Fitting a two-helix minibinder to a Pvc16 domain

A single tryptophan lies in the binding site on this target, a Pvc16 N-terminal domain-containing protein from Alphaproteobacteria. It belongs to a strand that also carries a tyrosine and an arginine, with helices and loops making up the surrounding surface. The binder has 64 residues and two helices.

The target sequence: MSTALLAASQSVQAVLLAALQADTALGVLFPPLGASVVSLATPDGMVALDQTGVSIWLYRVVRDEQLLNQPPRRLPPDRLQAVPLPMRLHYLVTPMMRGNAGEPAPETDQHVLGAILRTFHRQPSLSGAALAGSLRGTDQRIRVNLESPPIDELARVWDTLDQPYRASLCYEVSVVEVESDRPDAHGPPVLQSEPGLGQASPLLHPAGALP

The starting binder: SRELEIPQREQNMLIQGANEFMEEYDAAGGGDDSDEELQRKFFARMKEVLAEIKAQREADEAAQ

The predicted pose of the binder on its target:
Amino acid sequence: MSTALLAASQSVQAVLLAALQADTALGVLFPPLGASVVSLATPDGMVALDQTGVSIWLYRVVRDEQLLNQPPRRLPPDRLQAVPLPMRLHYLVTPMMRGNAGEPAPETDQHVLGAILRTFHRQPSLSGAALAGSLRGTDQRIRVNLESPPIDELARVWDTLDQPYRASLCYEVSVVEVESDRPDAHGPPVLQSEPGLGQASPLLHPAGALP
Amino acid sequence: SRELEIPQREQNMLIQGANEFMEEYDAAGGGDDSDEELQRKFFARMKEVLAEIKAQREADEAAQ
Repeated sequence: MSTALLAASQSVQAVLLAALQADTALGVLFPPLGASVVSLATPDGMVALDQTGVSIWLYRVVRDEQLLNQPPRRLPPDRLQAVPLPMRLHYLVTPMMRGNAGEPAPETDQHVLGAILRTFHRQPSLSGAALAGSLRGTDQRIRVNLESPPIDELARVWDTLDQPYRASLCYEVSVVEVESDRPDAHGPPVLQSEPGLGQASPLLHPAGALP
Repeated sequence: SRELEIPQREQNMLIQGANEFMEEYDAAGGGDDSDEELQRKFFARMKEVLAEIKAQREADEAAQ
């Protein structure tokens, strides 16, 4: 069972929540047991659940093309090791703030957008104790980068939600190694380098390389 | 507030759906897909998860 996507999402969630709680102006809105939350649900999910706060929704995953194109690491012939999938995770981050009567609070949303930008500008790399779940205590580093997705992609994302567009930010989290359950051969993985022989250029998958 | 407990189910469903997609995709040998095809398959799976979430909300309302 892979927990890497959950651990990455929880890491981003925890960093943002802590930053909002520490913010001089916004912290009163995000108390430890208060009504405002940082949620991994979608924007429309927060509306359906009558929640106020920030949505961090994992809407897109891609493989890290650069790591897939690097020469495979060589392993000792007497060891079998599943090869992790290097992923880049894309999050739609949407303030869902409300006023005292439950009405939309667009000025507060703008303040929260600013706090999100500052948070990940100040901490664009998460490692060690800042990582959650299965990532905690590993030597992994994940980077949180602000993105501008293509407009047609963003439109498709919002079209799937039962929620009108709201001002939001897109962040890429990279590189997250997702554990692979793919069965290995019972010996050295020369056979695993074959997936690249006919389709991948031989320049990308040298003979005898491990997957 | 007890409001924190209810949303955890939907967050878990979204992340579990994404994890299950990645495990199934890897096991099926999808490594030759373009980035666009992977994104299309992932998005289709997440739409199914969103439909399951909606169905669960409707069932909860019916049970009151």

All structures and binding effects here are computed, and none is an experimental measurement. Each step makes one or more replacements in the binder and is compared with the current lead, the best design up to that point.

The first step is Gln11Asn, in the binder's first helix. Gln11 rests against the target's Ser39, Leu40 and Ala41 and hydrogen bonds to the Leu40 backbone. Computed binding goes down, and the variant has no reliable placement on the target. Asparagine is one carbon shorter, so its amide may fall short of that backbone.

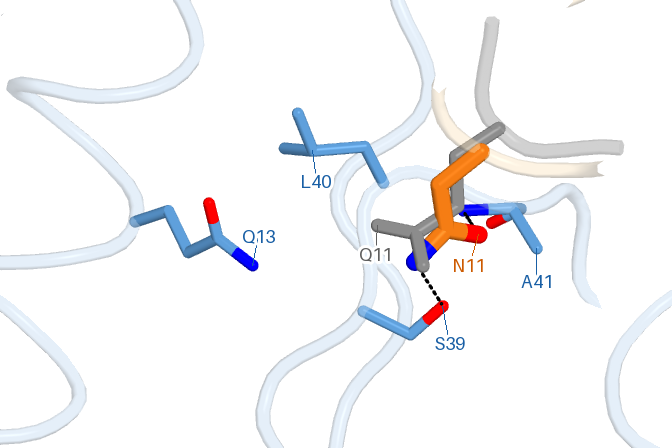
Gln11Asn beside the target's Ser39, Leu40 and Ala41, with the old side chain gray, the new one orange and target residues blue. Only one of the repeated predictions is pictured each time, with dashes for its possible hydrogen bonds; the text follows the consensus of the predictions, so the two can differ.

Ser1Gly alters the binder's tip, where serine makes no lasting contact with the target. Computed binding stays about level, though the variant's position is uncertain. There was probably little to lose here, and the starting design remains the current lead.

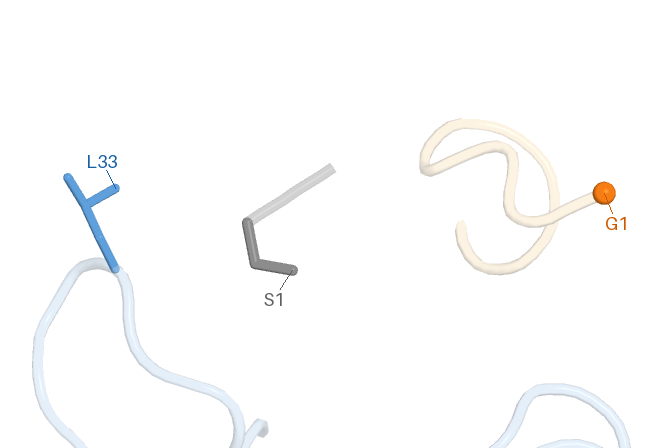
Ser1Gly, overlaid on the earlier pose, with the target's Leu33.

Gln11Met returns to the glutamine that hydrogen bonds to the target's Leu40. Down goes computed binding, with no dependable pose. Methionine has the length but lacks the amide, which suggests that reach alone is not enough.

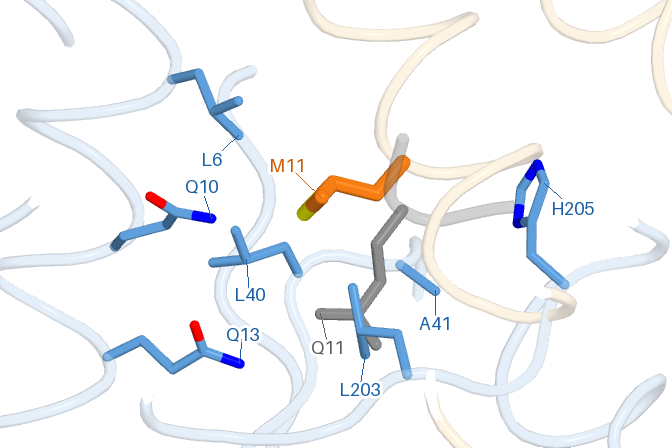
Gln11Met with target residues including Gln13, Leu40 and Ala41.

In the second helix, Leu50Phe replaces a leucine that only grazes the target's Thr42 and Thr160. Computed binding goes down. The complex is too uncertain to show why, though a rigid ring may fit poorly between the threonines.

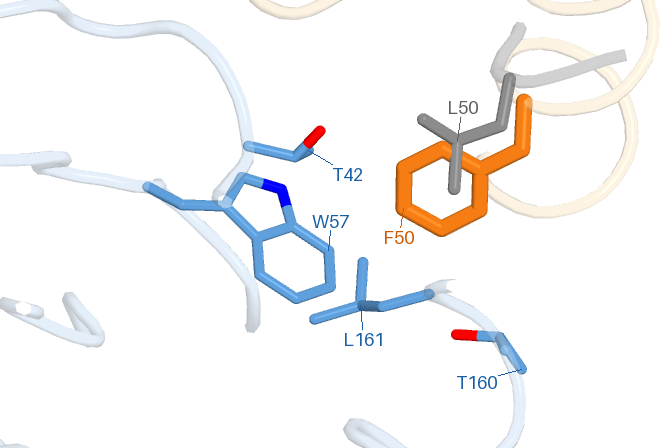
Leu50Phe with the target's Thr42, Trp57, Thr160 and Leu161.

Leu14Phe makes the same exchange in the first helix, where leucine sits against the target's Ala41 and Thr42. This sends computed binding down and leaves the docking unsettled. Perhaps the loop lies too close for a bulkier group.

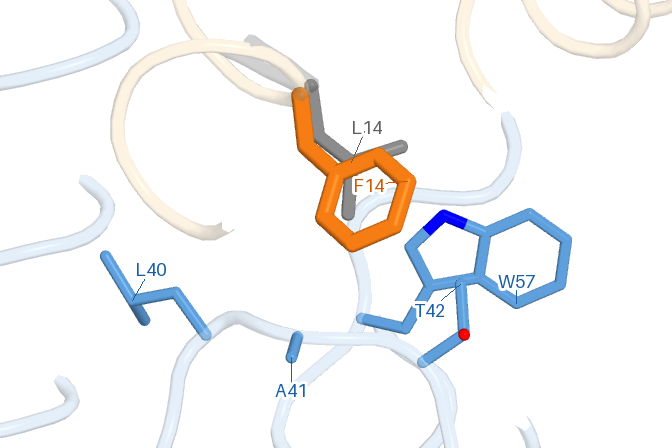
Leu14Phe with the target's Leu40, Ala41, Thr42 and Trp57.

The next step combines Ser1Leu, Gln11Met, Asp26Tyr and Lys54Gln. Ser1 has no regular partner, Gln11 holds the target's Leu40 backbone, Asp26 touches its Leu85, and Lys54 brushes its Asp162. Computed binding goes down, without a trustworthy pose. Gln11Met was unfavorable alone and could account for this, so little is learned about the others.

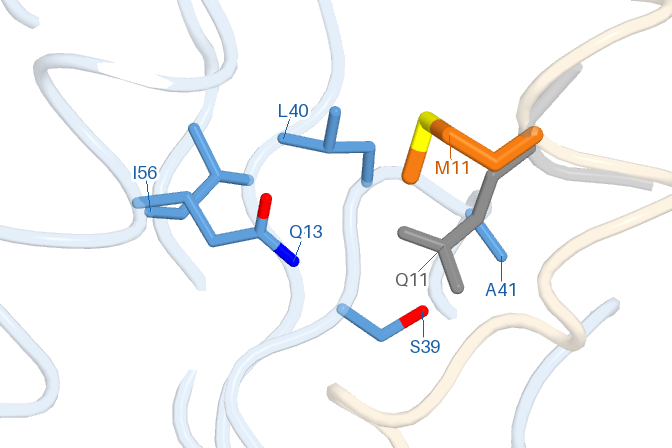
Gln11Met, overlaid on the earlier pose, near the target's Ser39, Leu40 and Ala41.

Met22Lys, Phe43His, Leu50Asn and Arg57Lys come together. On the target, Met22 meets Val61 and Met87, Phe43 covers Val157 and Thr160, Leu50 skims Thr42 and Thr160, and Arg57 leans on Ala48. For this set, computed binding goes down and no clear arrangement emerges. Making three hydrophobic side chains polar plausibly weakens the packing, but no single replacement can be blamed.

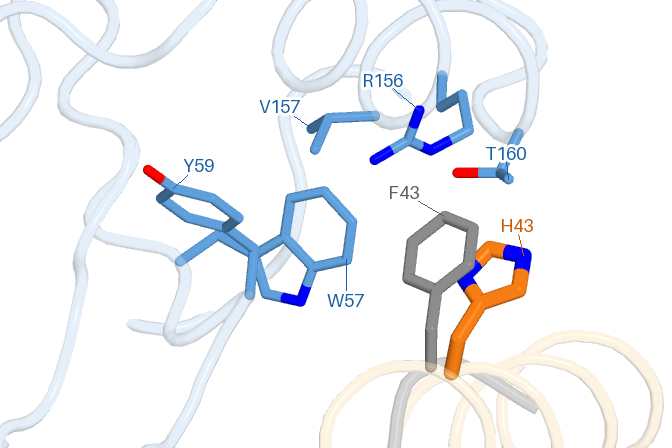
Phe43His, overlaid on the earlier pose, with the target's Tyr59, Arg156, Val157 and Thr160.

Leu38Gln changes a second-helix leucine that lies against the target's Val62. Computed binding moves down, and the pose is doubtful. A polar amide is probably a poorer neighbor for valine.

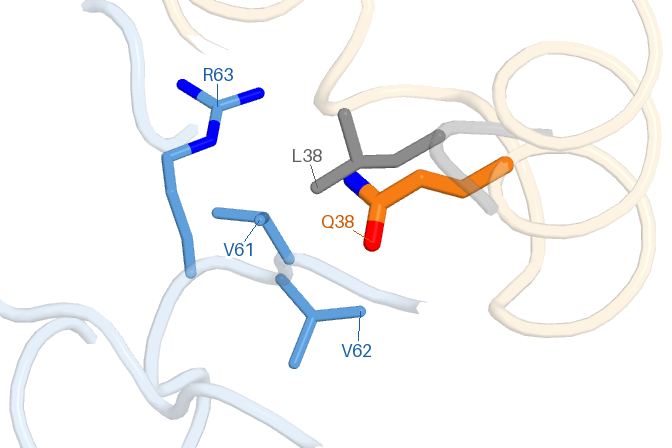
Leu38Gln with the target's Val61, Val62 and Arg63.

Arg57Phe replaces the binder arginine that rests on the target's Ala48. The result is that computed binding goes down, with no convincing placement. The target's Asp44 is nearby, so losing the positive charge may matter.

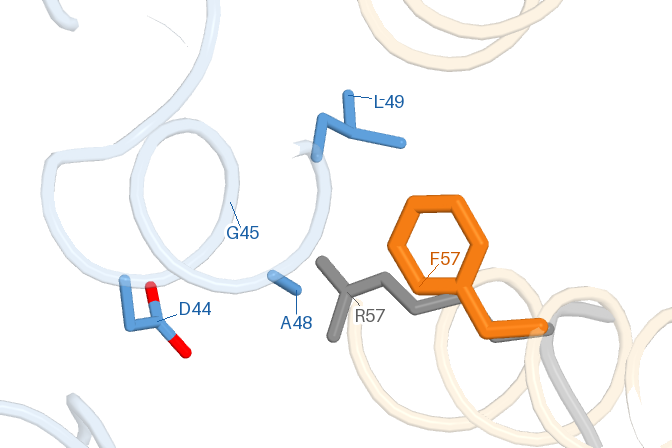
Arg57Phe, overlaid on the earlier pose, with the target's Asp44, Ala48 and Leu49.

Gln11Glu puts a carboxylate in place of the amide beside the target's Ser39, Leu40 and Ala41. Computed binding goes up, and this becomes the current lead. Glu11 keeps the packing and the Leu40 backbone bond and adds a hydrogen bond to Ser39. Elsewhere, the binder's Glu23 now touches the target's Met1. The position seems to need both reach and a hydrogen bond acceptor: asparagine lacks the first, methionine lacks a good version of the second, and glutamate has both.

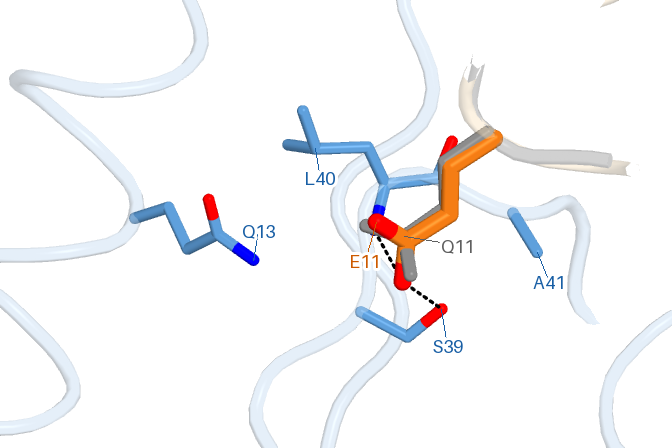
Gln11Glu with the target's Gln13, Ser39, Leu40 and Ala41.

Further along the first helix, Asn19Glu replaces a residue nestled against the target's Leu5. Up goes computed binding, and the replacement joins the current lead. Glu19 still touches Leu5 and forms hydrogen bonds to the backbone of Leu5 and Leu6. These lie near the start of a target helix, where backbone NH groups often lack partners, which likely suits a negative side chain.

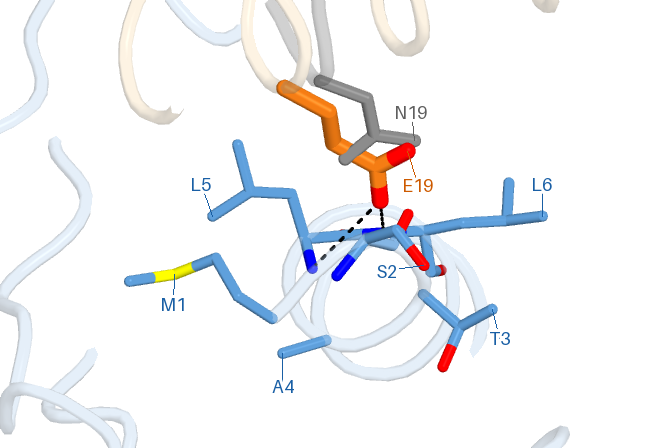
Asn19Glu with the target's Met1 through Leu6.

Gln39Leu, Phe42Tyr, Phe43Leu and Leu50Met all fall in the binder's second helix. Gln39 hydrogen bonds to the target's Tyr59 backbone and touches Arg60. Phe42 lies along Tyr59, Arg60 and Val61, Phe43 meets Tyr59 and Val157, and Leu50 lightly touches Thr42 and Thr160. Computed binding goes down sharply, and the variant cannot be placed with confidence. Leucine cannot make the side-chain hydrogen bond of Gln39, which is one possible cause, but the four effects are entangled.

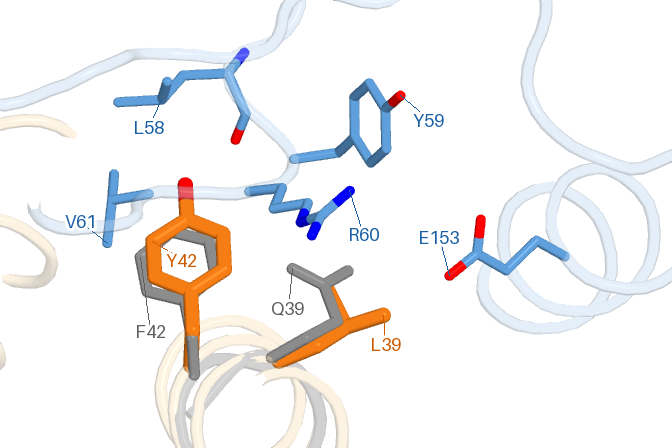
Phe42Tyr and Gln39Leu, overlaid on the earlier pose, with the target's Leu58 through Val61 and Glu153.

Pro7Leu, early in the first helix, replaces a proline that touches the target's Leu49 and Gln51. Computed binding goes up by a large margin, giving a new current lead. Leu7 keeps those neighbors and also reaches the target's Ala41 and Met46. The binder's Glu3 and Ile6 settle onto Leu49 and its Arg57 forms a salt bridge with Asp44, while its Glu10 leaves Leu49 and its Met22 leaves Val61. Leucine probably fills this largely nonpolar patch better, and removing proline may also steady the helix.

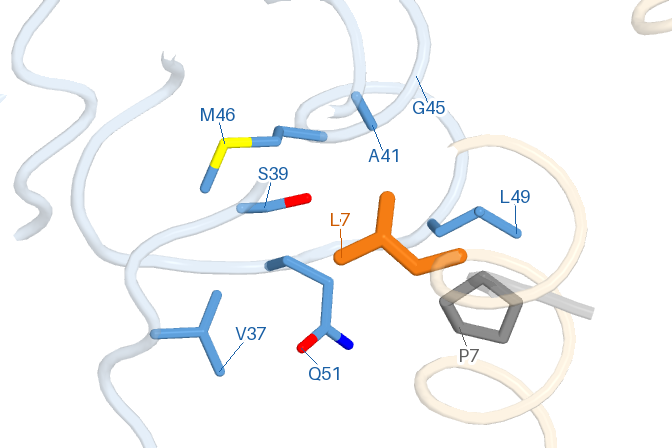
Pro7Leu with target residues including Ala41, Met46, Leu49 and Gln51.

The following step combines Asp35Glu, Phe42Tyr, Phe43Leu and Leu50Ile. Asp35 sits near a like charge, the target's Glu65. Phe42 lies along the target's Leu58 through Val61, Phe43 now contacts Arg156 and Thr160, and Leu50 grazes Thr42, Trp57 and Thr160. Computed binding goes up, and all four enter the current lead. Glu35 forms a salt bridge with the target's Arg60, and Tyr42 keeps its packing while adding a hydrogen bond to the Leu58 backbone. Leu43 fits against Arg156, Val157 and Thr160, and Ile50 against Thr42. The first helix adjusts too: Leu7 trades Met46 for Ser39, Glu19 gains Ser2 but loses its Leu6 bond, Met22 regains Val61, and Glu3 leaves Leu49.

The new polar pairings may help, though none is tested alone. Phe42Tyr and Phe43Leu also appeared in the set that fell sharply, so their companions, or the arrival of Leu7, probably make the difference.

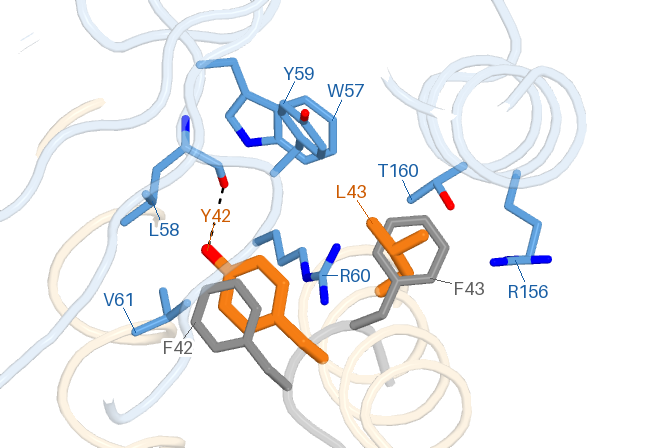
Phe42Tyr and Phe43Leu with the target's Trp57 through Val61, Arg156 and Thr160.

Asp33Leu, Arg40Glu, Ile53Gln and Gln56Leu are tried as a group. Of these binder residues, only Arg40 consistently touches the target, beside the similarly charged Arg156. Computed binding holds about steady, so the current lead stays. None of the new side chains finds a lasting partner. Elsewhere, contacts with the target's Trp57, Val61 and Leu5 are gained, while the Asp26 salt bridge to Arg63, the Gln39 bond to Arg156 and the Glu11 packing on Ser39 are lost. Any relief from charge repulsion may be offset by those losses.

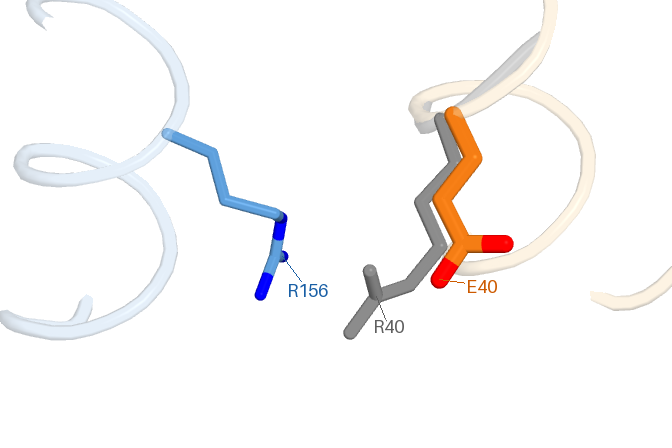
Arg40Glu with the target's Arg156.

The best design overall carries Pro7Leu, Gln11Glu, Asn19Glu, Asp35Glu, Phe42Tyr, Phe43Leu and Leu50Ile. Its computed binding is far above that of the start, and its interface is predicted with confidence.

Its sequence: SRELEILQREENMLIQGAEEFMEEYDAAGGGDDSEEELQRKYLARMKEVIAEIKAQREADEAAQ

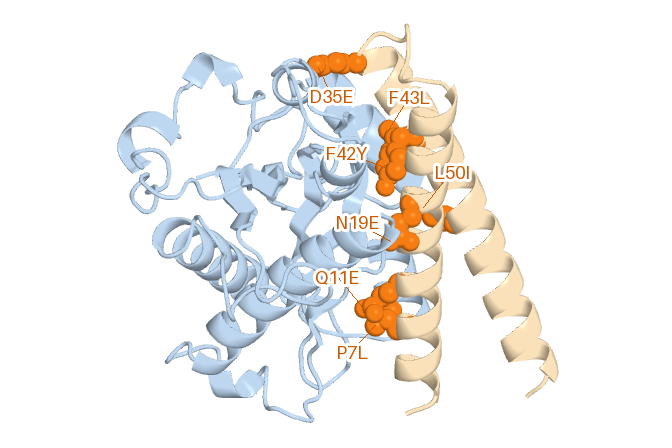
The final complex, with the target pale blue, the binder pale orange and the replaced side chains as orange spheres.

On the binder's first helix, the predictions favor leucine at 7 for the patch around the target's Ala41 and Leu49, and leucine at 14 against Ala41 and Thr42. They favor glutamate at 11 to hydrogen bond with the target's Ser39 and Leu40, and at 19 beside the start of the helix carrying Leu5.

On the second helix, the favored design has tyrosine at 42 along the target's strand, leucine at 43 near Val157, methionine at 46 on Trp57 and isoleucine at 50 by Thr42. Binder Asp26, Glu35 and Arg57 pair with the target's Arg63, Arg60 and Asp44, and Gln39 bonds to Arg156. Support for the replacements at 35, 42, 43 and 50 applies to them as a group. The predictions argue against phenylalanine at 14, 50 or 57, glutamine at 38, and a shortened or nonpolar side chain at 11.